# Mutating an antibody Fv against Enterococcus Prp

The target is the ribosomal processing cysteine protease Prp from Enterococcus.

Target sequence: MIKATFKKNDDYFSSITMNGHAQFSEKGTDIVCAGVSALFITIINELSGEVGVTNSENGQTISFEPTRKNAILLTTLLHGLESIEMQYPENVCVEVIE

Starting Fv, numbered sequentially along each chain: VH: DVQLQESGPSLVKPSQTLSLTCSVTGDSITSILWSWIRKFPGNRLEYMGFVGYRGLANYNPSLKSRISITRDTSKNQYYLDLNSVTTEDTATYYCANIFYEYWGQGTLVTVSA VL: DIVLTQSPATLSVTPGNSVSLSCRASQSVGNTLHWYQQKSHESPRLLIKYASESMSGIPSRFSGSGSGTDFTLSINSVETEDFGMYFCQQRNQLPYTFGGGTKLEIK

Predicted structure:
């Protein structure tokens, strides 16, 4: 299970935490991992301003400044991951917490 | 703590639209994806579809364009509409979360003239 | 669609004996195979997720095994409250599908 947790402050995201990968090694797992990785890496590499990376038991947390550009990027990432979840709800779980 | 309850008519005439409501308590319907399942006479279970974020839905291809699953986040409810029903749509209808951990009690809908 | 074939269709057992219920998939589903119990006039109850992970509150006499295409639900020392229908479900790909069920009944 890949779990993506977005932390939201009012109308903007301040961080995203990515944890885990698919629970099995079937073909569906490979497609999900590839799609999530391509989307995540692409978006994270476009973040502007100061970006923090923290690794823990709960996964990798990316923290960033709440700029207009970063807000658009994180909304795009959220919607992309949600679209993957709609096709693979057993392999991807997306949360938004405050 | 999470509870689901189906409601709607128990009798629907052929060619009409079957409309059901699932009321969710103990959790927000925005937190996860929510499904409809039905059980035919003879104990066959069928996945019908689910509704997710921003009202996007996934439907069993067997139901094609007859099915619509929608939600109202302000009422914490989601809905099933099944168009152009026949007697073959007679079944017990269940709502459940996407992981099938929480189920409603089920509601029998009979399609009969 | 992935077809799940459950066997036997009906299983008659004396309480205290152990049984195994089979679910076979038409193509690999990895470990995304789940087991449900449904007693008369009740909603389905999730017993085992991911082939072998017992849900909280499920008696230890229930266990699941298998991967890929062949799966088994085992009930060690069947009790009278265990009689009813048992369904397997795959969630490896949409549309999700259920097996035809096994009726567990008193011998």
């Amino acid at each position: 299970m890949i779990k993506a947790t977005f932390k939201k402050n009012d109308d903007y995201f301040s961080s995203i935490t990515m944890n885990g990968h698919a629970q099995f090694s079937e073909k569906g797992t490979d497609i999900v991992c590839a799609g999530v990785s391509a989307l995540f890496i692409t978006i994270i590499n476009e973040l502007s301003g100061e970006v923090g990376v923290t690794n823990s038991e709960n996964g990798q947390t990316i923290s960033f400044e709440p700029t207009r550009k970063n807000a658009i990027l994180l909304t795009t990432l959220l919607h992309g991951l949600e679209s993957i979840e709609m096709q693979y709800p057993e392999n991807v779980c997306v949360e938004v917490i405050e | 703590d999470v509870q689901l309850q189906e409601s709607g008519p128990s009798l629907v005439k052929p060619s009409q639209t079957l409309s059901l409501t699932c009321s969710v308590t103990g959790d927000s319907i925005t937190s996860i994806l929510w499904s409809w399942i039905r059980k035919f006479p003879g104990n066959r279970l069928e996945y019908m579809g689910f509704v997710g974020y921003r009202g996007l839905a996934n439907y069993n291809p067997s139901l094609k364009s007859r099915i619509s699953i929608t939600r109202d986040t302000s009422k914490n409810q989601y809905y099933l509409d099944l168009n152009s029903v026949t007697t073959e749509d007679t079944a017990t209808y269940y709502c459940a979360n996407i992981f099938y951990e929480y189920w409603g009690q089920g509601t029998l809908v009979t399609v009969s003239a | 669609d992935i077809v799940l074939t459950q066997s036997p269709a009906t299983l008659s057992v004396t309480p205290g004996n152990s049984v195994s219920l089979s679910c076979r998939a038409s193509q690999s589903v990895g470990n995304t195979l789940h087991w449900y119990q449904q007693k008369s006039h009740e909603s389905p109850r999730l017993l085992i997720k991911y082939a072998s992970e017992s849900m909280s509150g499920i008696p230890s006499r229930f266990s699941g095994s298998g991967s890929g295409t062949d799966f088994t639900l085992s009930i060690n020392s069947v009790e009278t409250e265990d009689f009813g229908m048992y369904f397997c479900q795959q969630r490896n790909q949409l549309p999700y599908t259920f097996g035809g069920g096994t009726k567990l009944e008193i011998k």

All structures and binding outcomes here are computed predictions, not measurements.

## Trial 1: VH R54Y

Would VH R54Y be a gain or a loss for binding?

Result: A predicted loss. In CDR-H2, Arg54 lies against target His79 and forms a salt bridge with Glu82. Tyrosine lacks the charge for that bridge, and the variant cannot be placed reliably. The starting design remains the incumbent.

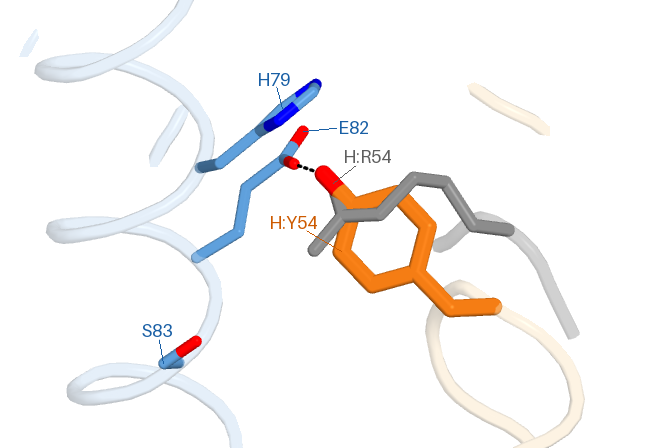
VH R54Y near target His79, Glu82 and Ser83, with old side chains gray, new ones orange and target residues blue. Here and below, any dashes link polar atoms that lie close in one sampled model; the text goes by what most predictions agree on, which may be fewer bonds.

## Trial 2: VH R54M and VL N92Y

Suppose both mutations were introduced. What would happen to binding?

Result: It would probably weaken. Methionine cannot pair with target Glu82, while VL Asn92 in CDR-L3 only grazes target Phe24. The variant's placement is uncertain, and neither mutation can be singled out. Both are dropped.

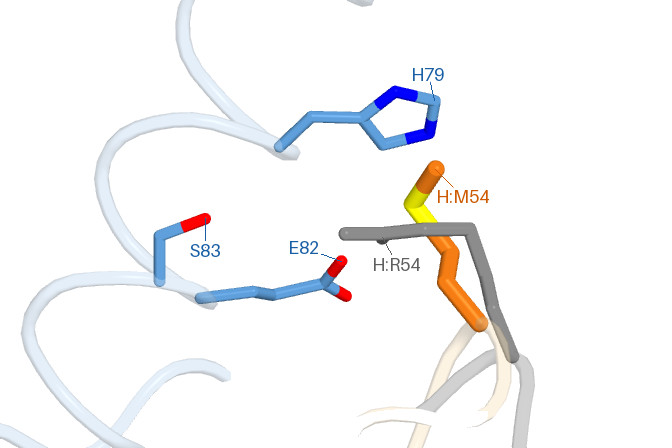
VH R54M overlaid on the earlier pose, near target His79, Glu82 and Ser83.

## Trial 3: VH R54G

Is VH R54G enhancing, neutral or detrimental for affinity?

Result: Detrimental, in the prediction. No dependable pose emerges, perhaps because glycine offers target Glu82 no polar side chain. The incumbent stays.

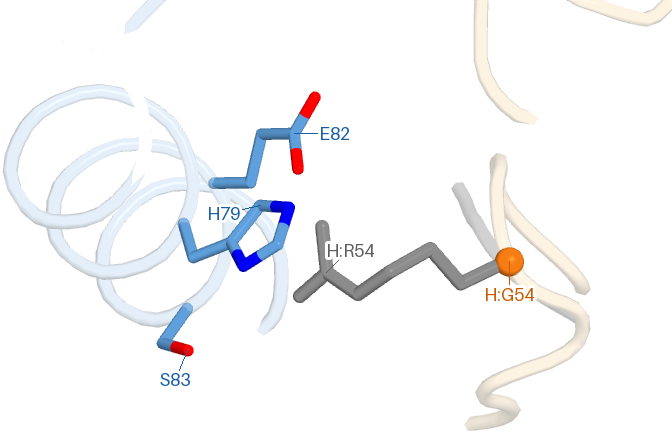
VH R54G overlaid on the earlier pose, near target His79, Glu82 and Ser83.

## Trial 4: VH R54S and VL Y96F

Is this variant an improvement or a regression over the incumbent?

Result: A predicted improvement. VH Ser54 replaces the salt bridge with side-chain and backbone hydrogen bonds to target Glu82. In CDR-L3, Phe96 keeps tyrosine's contact with target Pro89.

The pose shifts: VH Tyr53 trades packing against target Glu82 and Glu85 for Val96, and VH Leu56 gains Glu82 and Met86. Credit cannot be divided between the mutations, and both enter the new incumbent.

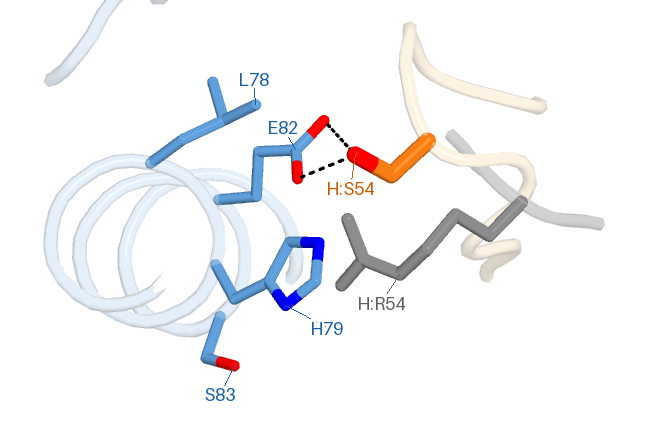
VH R54S near target Leu78, His79, Glu82 and Ser83.

## Trial 5: VH Y53L and VH L56S

Does binding survive these mutations intact?

Result: No, it is predicted to weaken sharply. VH Tyr53 hydrogen-bonds to target Lys8 and touches Val96, while VH Leu56 covers Glu82 and Met86. Losing a hydroxyl and nonpolar surface may explain why the variant finds no settled position. Both mutations are dropped.

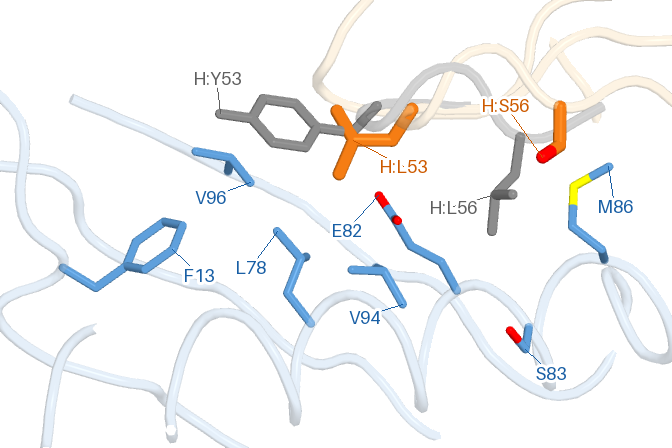
VH Y53L and L56S near target Leu78, Glu82, Met86 and Val96.

## Trial 6: VH I98T

Would VH I98T be a gain or a loss?

Result: Neither, by prediction. In CDR-H3, Ile98 rests against target Pro89, which the smaller threonine only brushes. That contact alone seems to contribute little. The incumbent keeps Ile98.

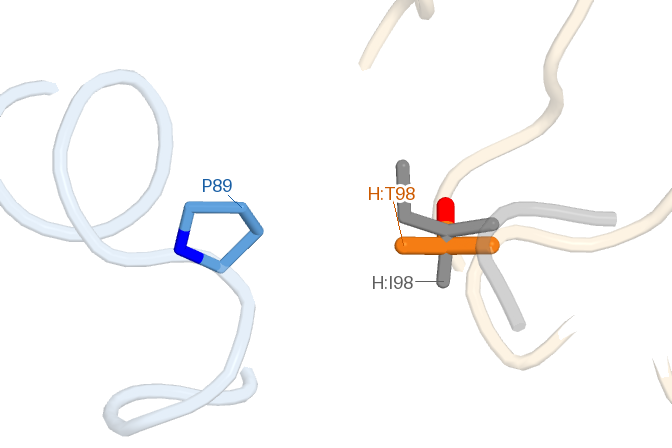
VH I98T beside target Pro89.

## Trial 7: VH L56V and VH A57P

Suppose this pair were introduced. How would binding respond?

Result: It would probably weaken greatly, and the pose becomes uncertain. Valine may be too short to reach target Glu82 and Met86 as leucine does. VH Ala57 scarcely meets Met86, but proline could distort CDR-H2. Neither mutation is kept.

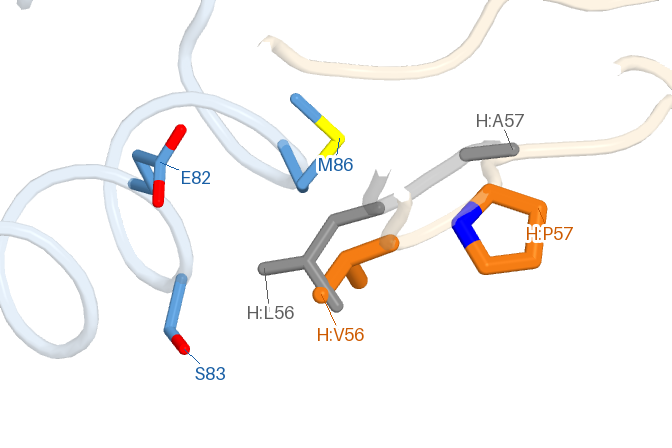
VH L56V and A57P overlaid on the earlier pose, near target Glu82, Ser83 and Met86.

## Trial 8: VH L33Y and VH Y53E

Is this pair enhancing, neutral or detrimental?

Result: Strongly detrimental, as modelled, with no trustworthy placement. In CDR-H1, Leu33 sits against target Glu85 and Met86, where tyrosine may be too bulky. VH Glu53 removes the ring contacting target Val96 and brings negative charge near Glu82. Either could be responsible, and both are dropped.

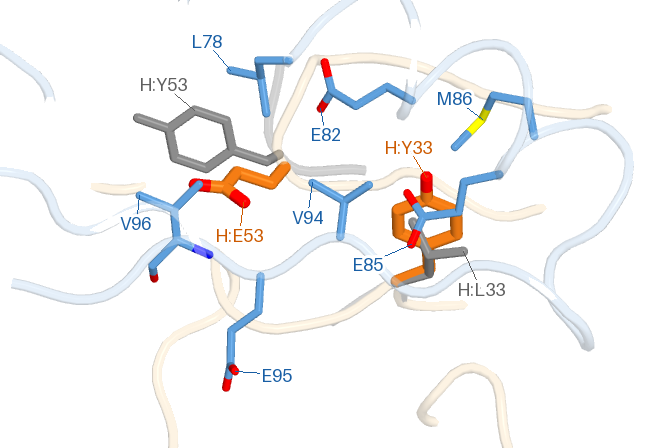
VH L33Y and Y53E overlaid on the earlier pose, near target Glu82, Glu85, Met86 and Val96.

## Trial 9: VH Y53R and VL T32N

Is this variant an improvement or a regression?

Result: A predicted regression. VH Arg53 retains contact with target Val96 but loses the Lys8 hydrogen bond. In CDR-L1, Asn32 only skims target Glu90, which threonine contacts more fully. VH Phe99 gains Glu90, but VH Ser54 and Leu56 lose their hold on target Glu82, a possible reason for the decline. The incumbent stands.

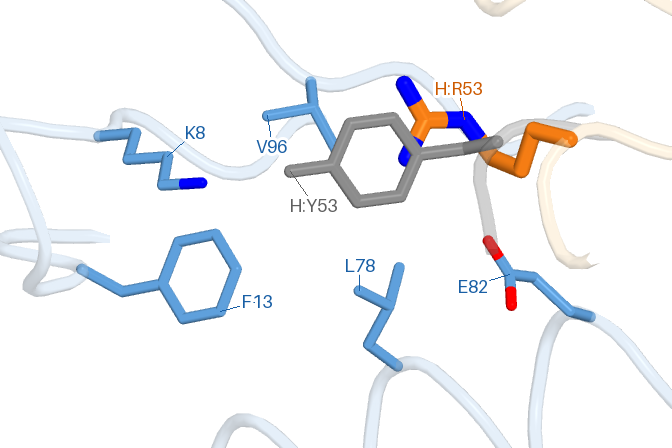
VH Y53R near target Lys8, Leu78, Glu82 and Val96.

## Trial 10: VH F50L and VH I98D

Does binding come through these mutations intact?

Result: No, it is expected to weaken severely. In CDR-H2, Phe50 spans target Met86 and Pro89, and leucine offers less surface. VH Asp98 replaces a nonpolar Pro89 contact with a charge that target Glu85 may repel. With the pose unresolved, these explanations remain tentative. Both mutations are dropped.

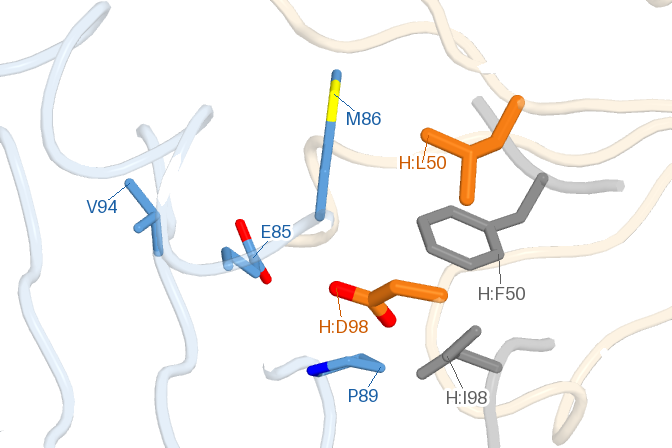
VH F50L and I98D near target Glu85, Met86 and Pro89.

## Trial 11: VH T30V and VL R91Q

Would this pair be a gain or a loss?

Result: A large predicted loss, without a reliable pose. VH Thr30 hardly reaches target Val96, whereas VL Arg91 in CDR-L3 forms a salt bridge with target Glu90. Losing that charge is a plausible cause, though it is not tested alone. The incumbent stays.

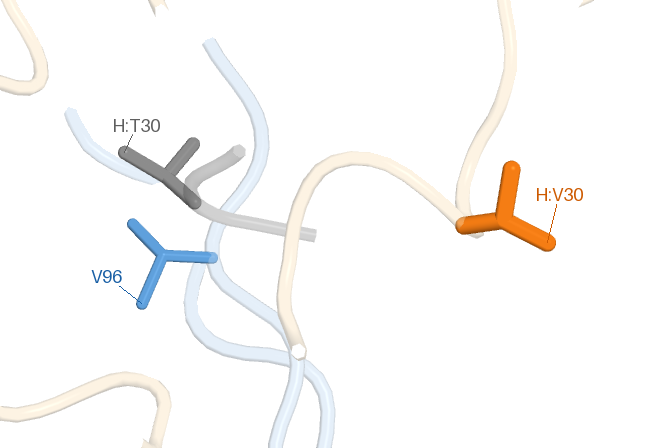
VH T30V overlaid on the earlier pose, beside target Val96.

## Trial 12: VH I98K

Suppose VH I98K were introduced. What would happen to binding?

Result: It would likely improve. Lysine keeps isoleucine's contact with target Pro89, adds a salt bridge with Glu85 and hydrogen-bonds to the backbone of Pro89 and Val92. Its long, positively tipped chain appears to suit this cluster of oxygens.

Elsewhere, VH Thr30 gains target Ile97, VH Leu56 gains Ser83, and the VH Tyr53 backbone bonds to Glu82. This variant becomes the incumbent.

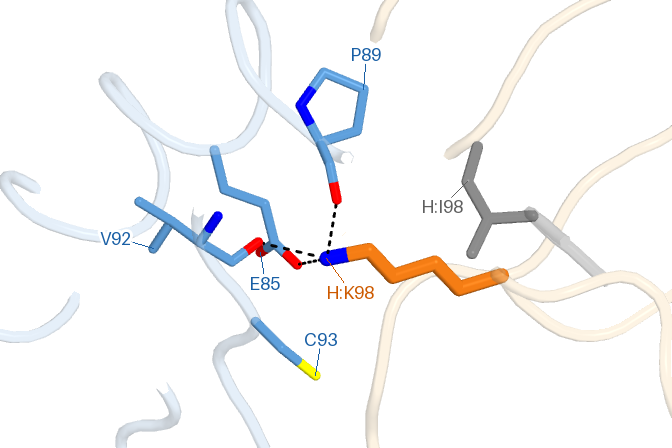
VH I98K near target Glu85, Pro89, Val92 and Cys93.

## Trial 13: VH G52Y

Is VH G52Y enhancing, neutral or detrimental?

Result: Strongly detrimental, by prediction. In CDR-H2, Gly52 makes only glancing contact with target Glu82 and Met86. The variant cannot be positioned with confidence, suggesting that a ring crowds the target helix or disturbs the loop. Glycine stays.

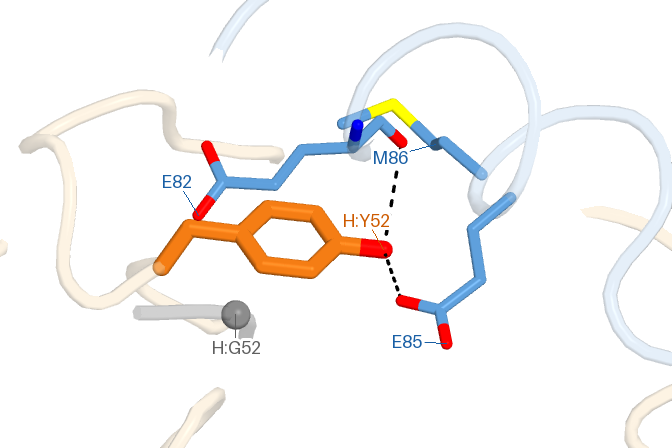
VH G52Y near target Glu82, Glu85 and Met86.

## Trial 14: VH Y53R

Is VH Y53R alone an improvement or a regression?

Result: A large predicted regression. Arginine keeps the contacts with target Leu78 and Val96 and forms a salt bridge with Glu82, but loses the hydrogen bonds to Lys8 and Glu82.

Although VL Tyr50 gains packing against target Glu90, CDR-H1 loosens: Thr30 loses target Ile97, Leu33 loses Met86, and Ser31 loses its backbone bond to Val96. The new salt bridge apparently cannot compensate, and Tyr53 stays.

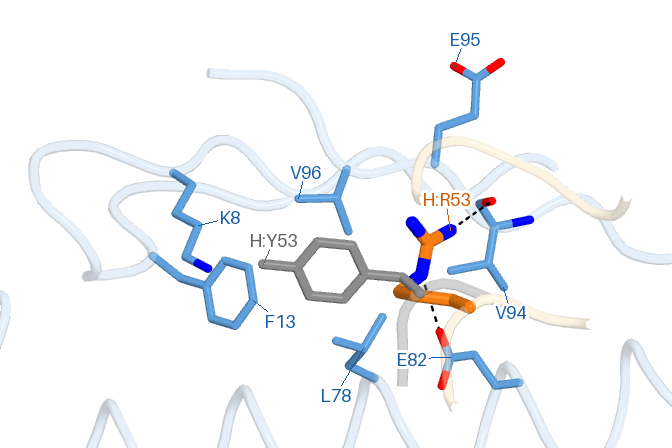
VH Y53R near target Lys8, Leu78, Glu82 and Val96.

## Trial 15: VH S31Y

Does binding survive VH S31Y intact?

Result: Yes, and it is predicted to improve. Tyrosine preserves serine's backbone-to-backbone hydrogen bond with target Val96 and lays its ring against that residue, probably burying more nonpolar surface. VH Lys98 also gains target Cys93. The mutation is carried forward.

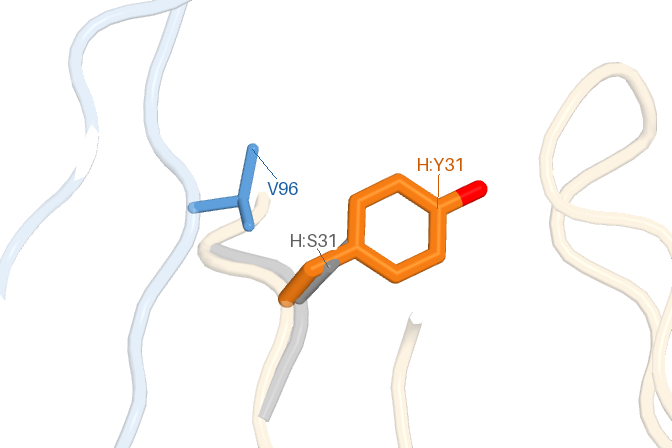
VH S31Y beside target Val96.

## The final design

The best design combines VH S31Y, R54S and I98K with VL Y96F. It is predicted to bind far better than the starting Fv, with a confidently modelled interface.

Final sequence: VH: DVQLQESGPSLVKPSQTLSLTCSVTGDSITYILWSWIRKFPGNRLEYMGFVGYSGLANYNPSLKSRISITRDTSKNQYYLDLNSVTTEDTATYYCANKFYEYWGQGTLVTVSA VL: DIVLTQSPATLSVTPGNSVSLSCRASQSVGNTLHWYQQKSHESPRLLIKYASESMSGIPSRFSGSGSGTDFTLSINSVETEDFGMYFCQQRNQLPFTFGGGTKLEIK

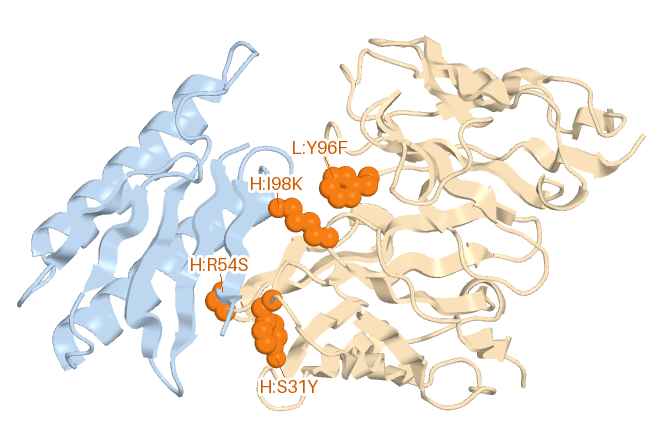
The final complex, with the target pale blue, the binder pale orange and mutated side chains as orange spheres.

## What this target wants

Along the target helix, the predictions favor hydrogen bonds from VH Ser54 to Glu82, and nonpolar cover for Met86 from VH Leu33, Phe50 and Leu56. Toward the target strands, they favor tyrosine at VH 31 against Val96, and at VH 53 reaching Lys8 and Val96.

Positive charge is favored in specific places: VH Lys98 meets target Glu85 and nearby backbone oxygens, while VL Arg91 pairs with Glu90. VH Phe50 and VL Phe96 supply aromatic surface for target Pro89. Support for VH 33, 50 and 56 and for both VL positions comes only from contacts and paired mutations.

The predictions argue against a bulky ring at VH 52, arginine at VH 53, and tyrosine or glycine at VH 54. More tentatively, they discourage acidic side chains near the target's glutamates and smaller side chains over Met86.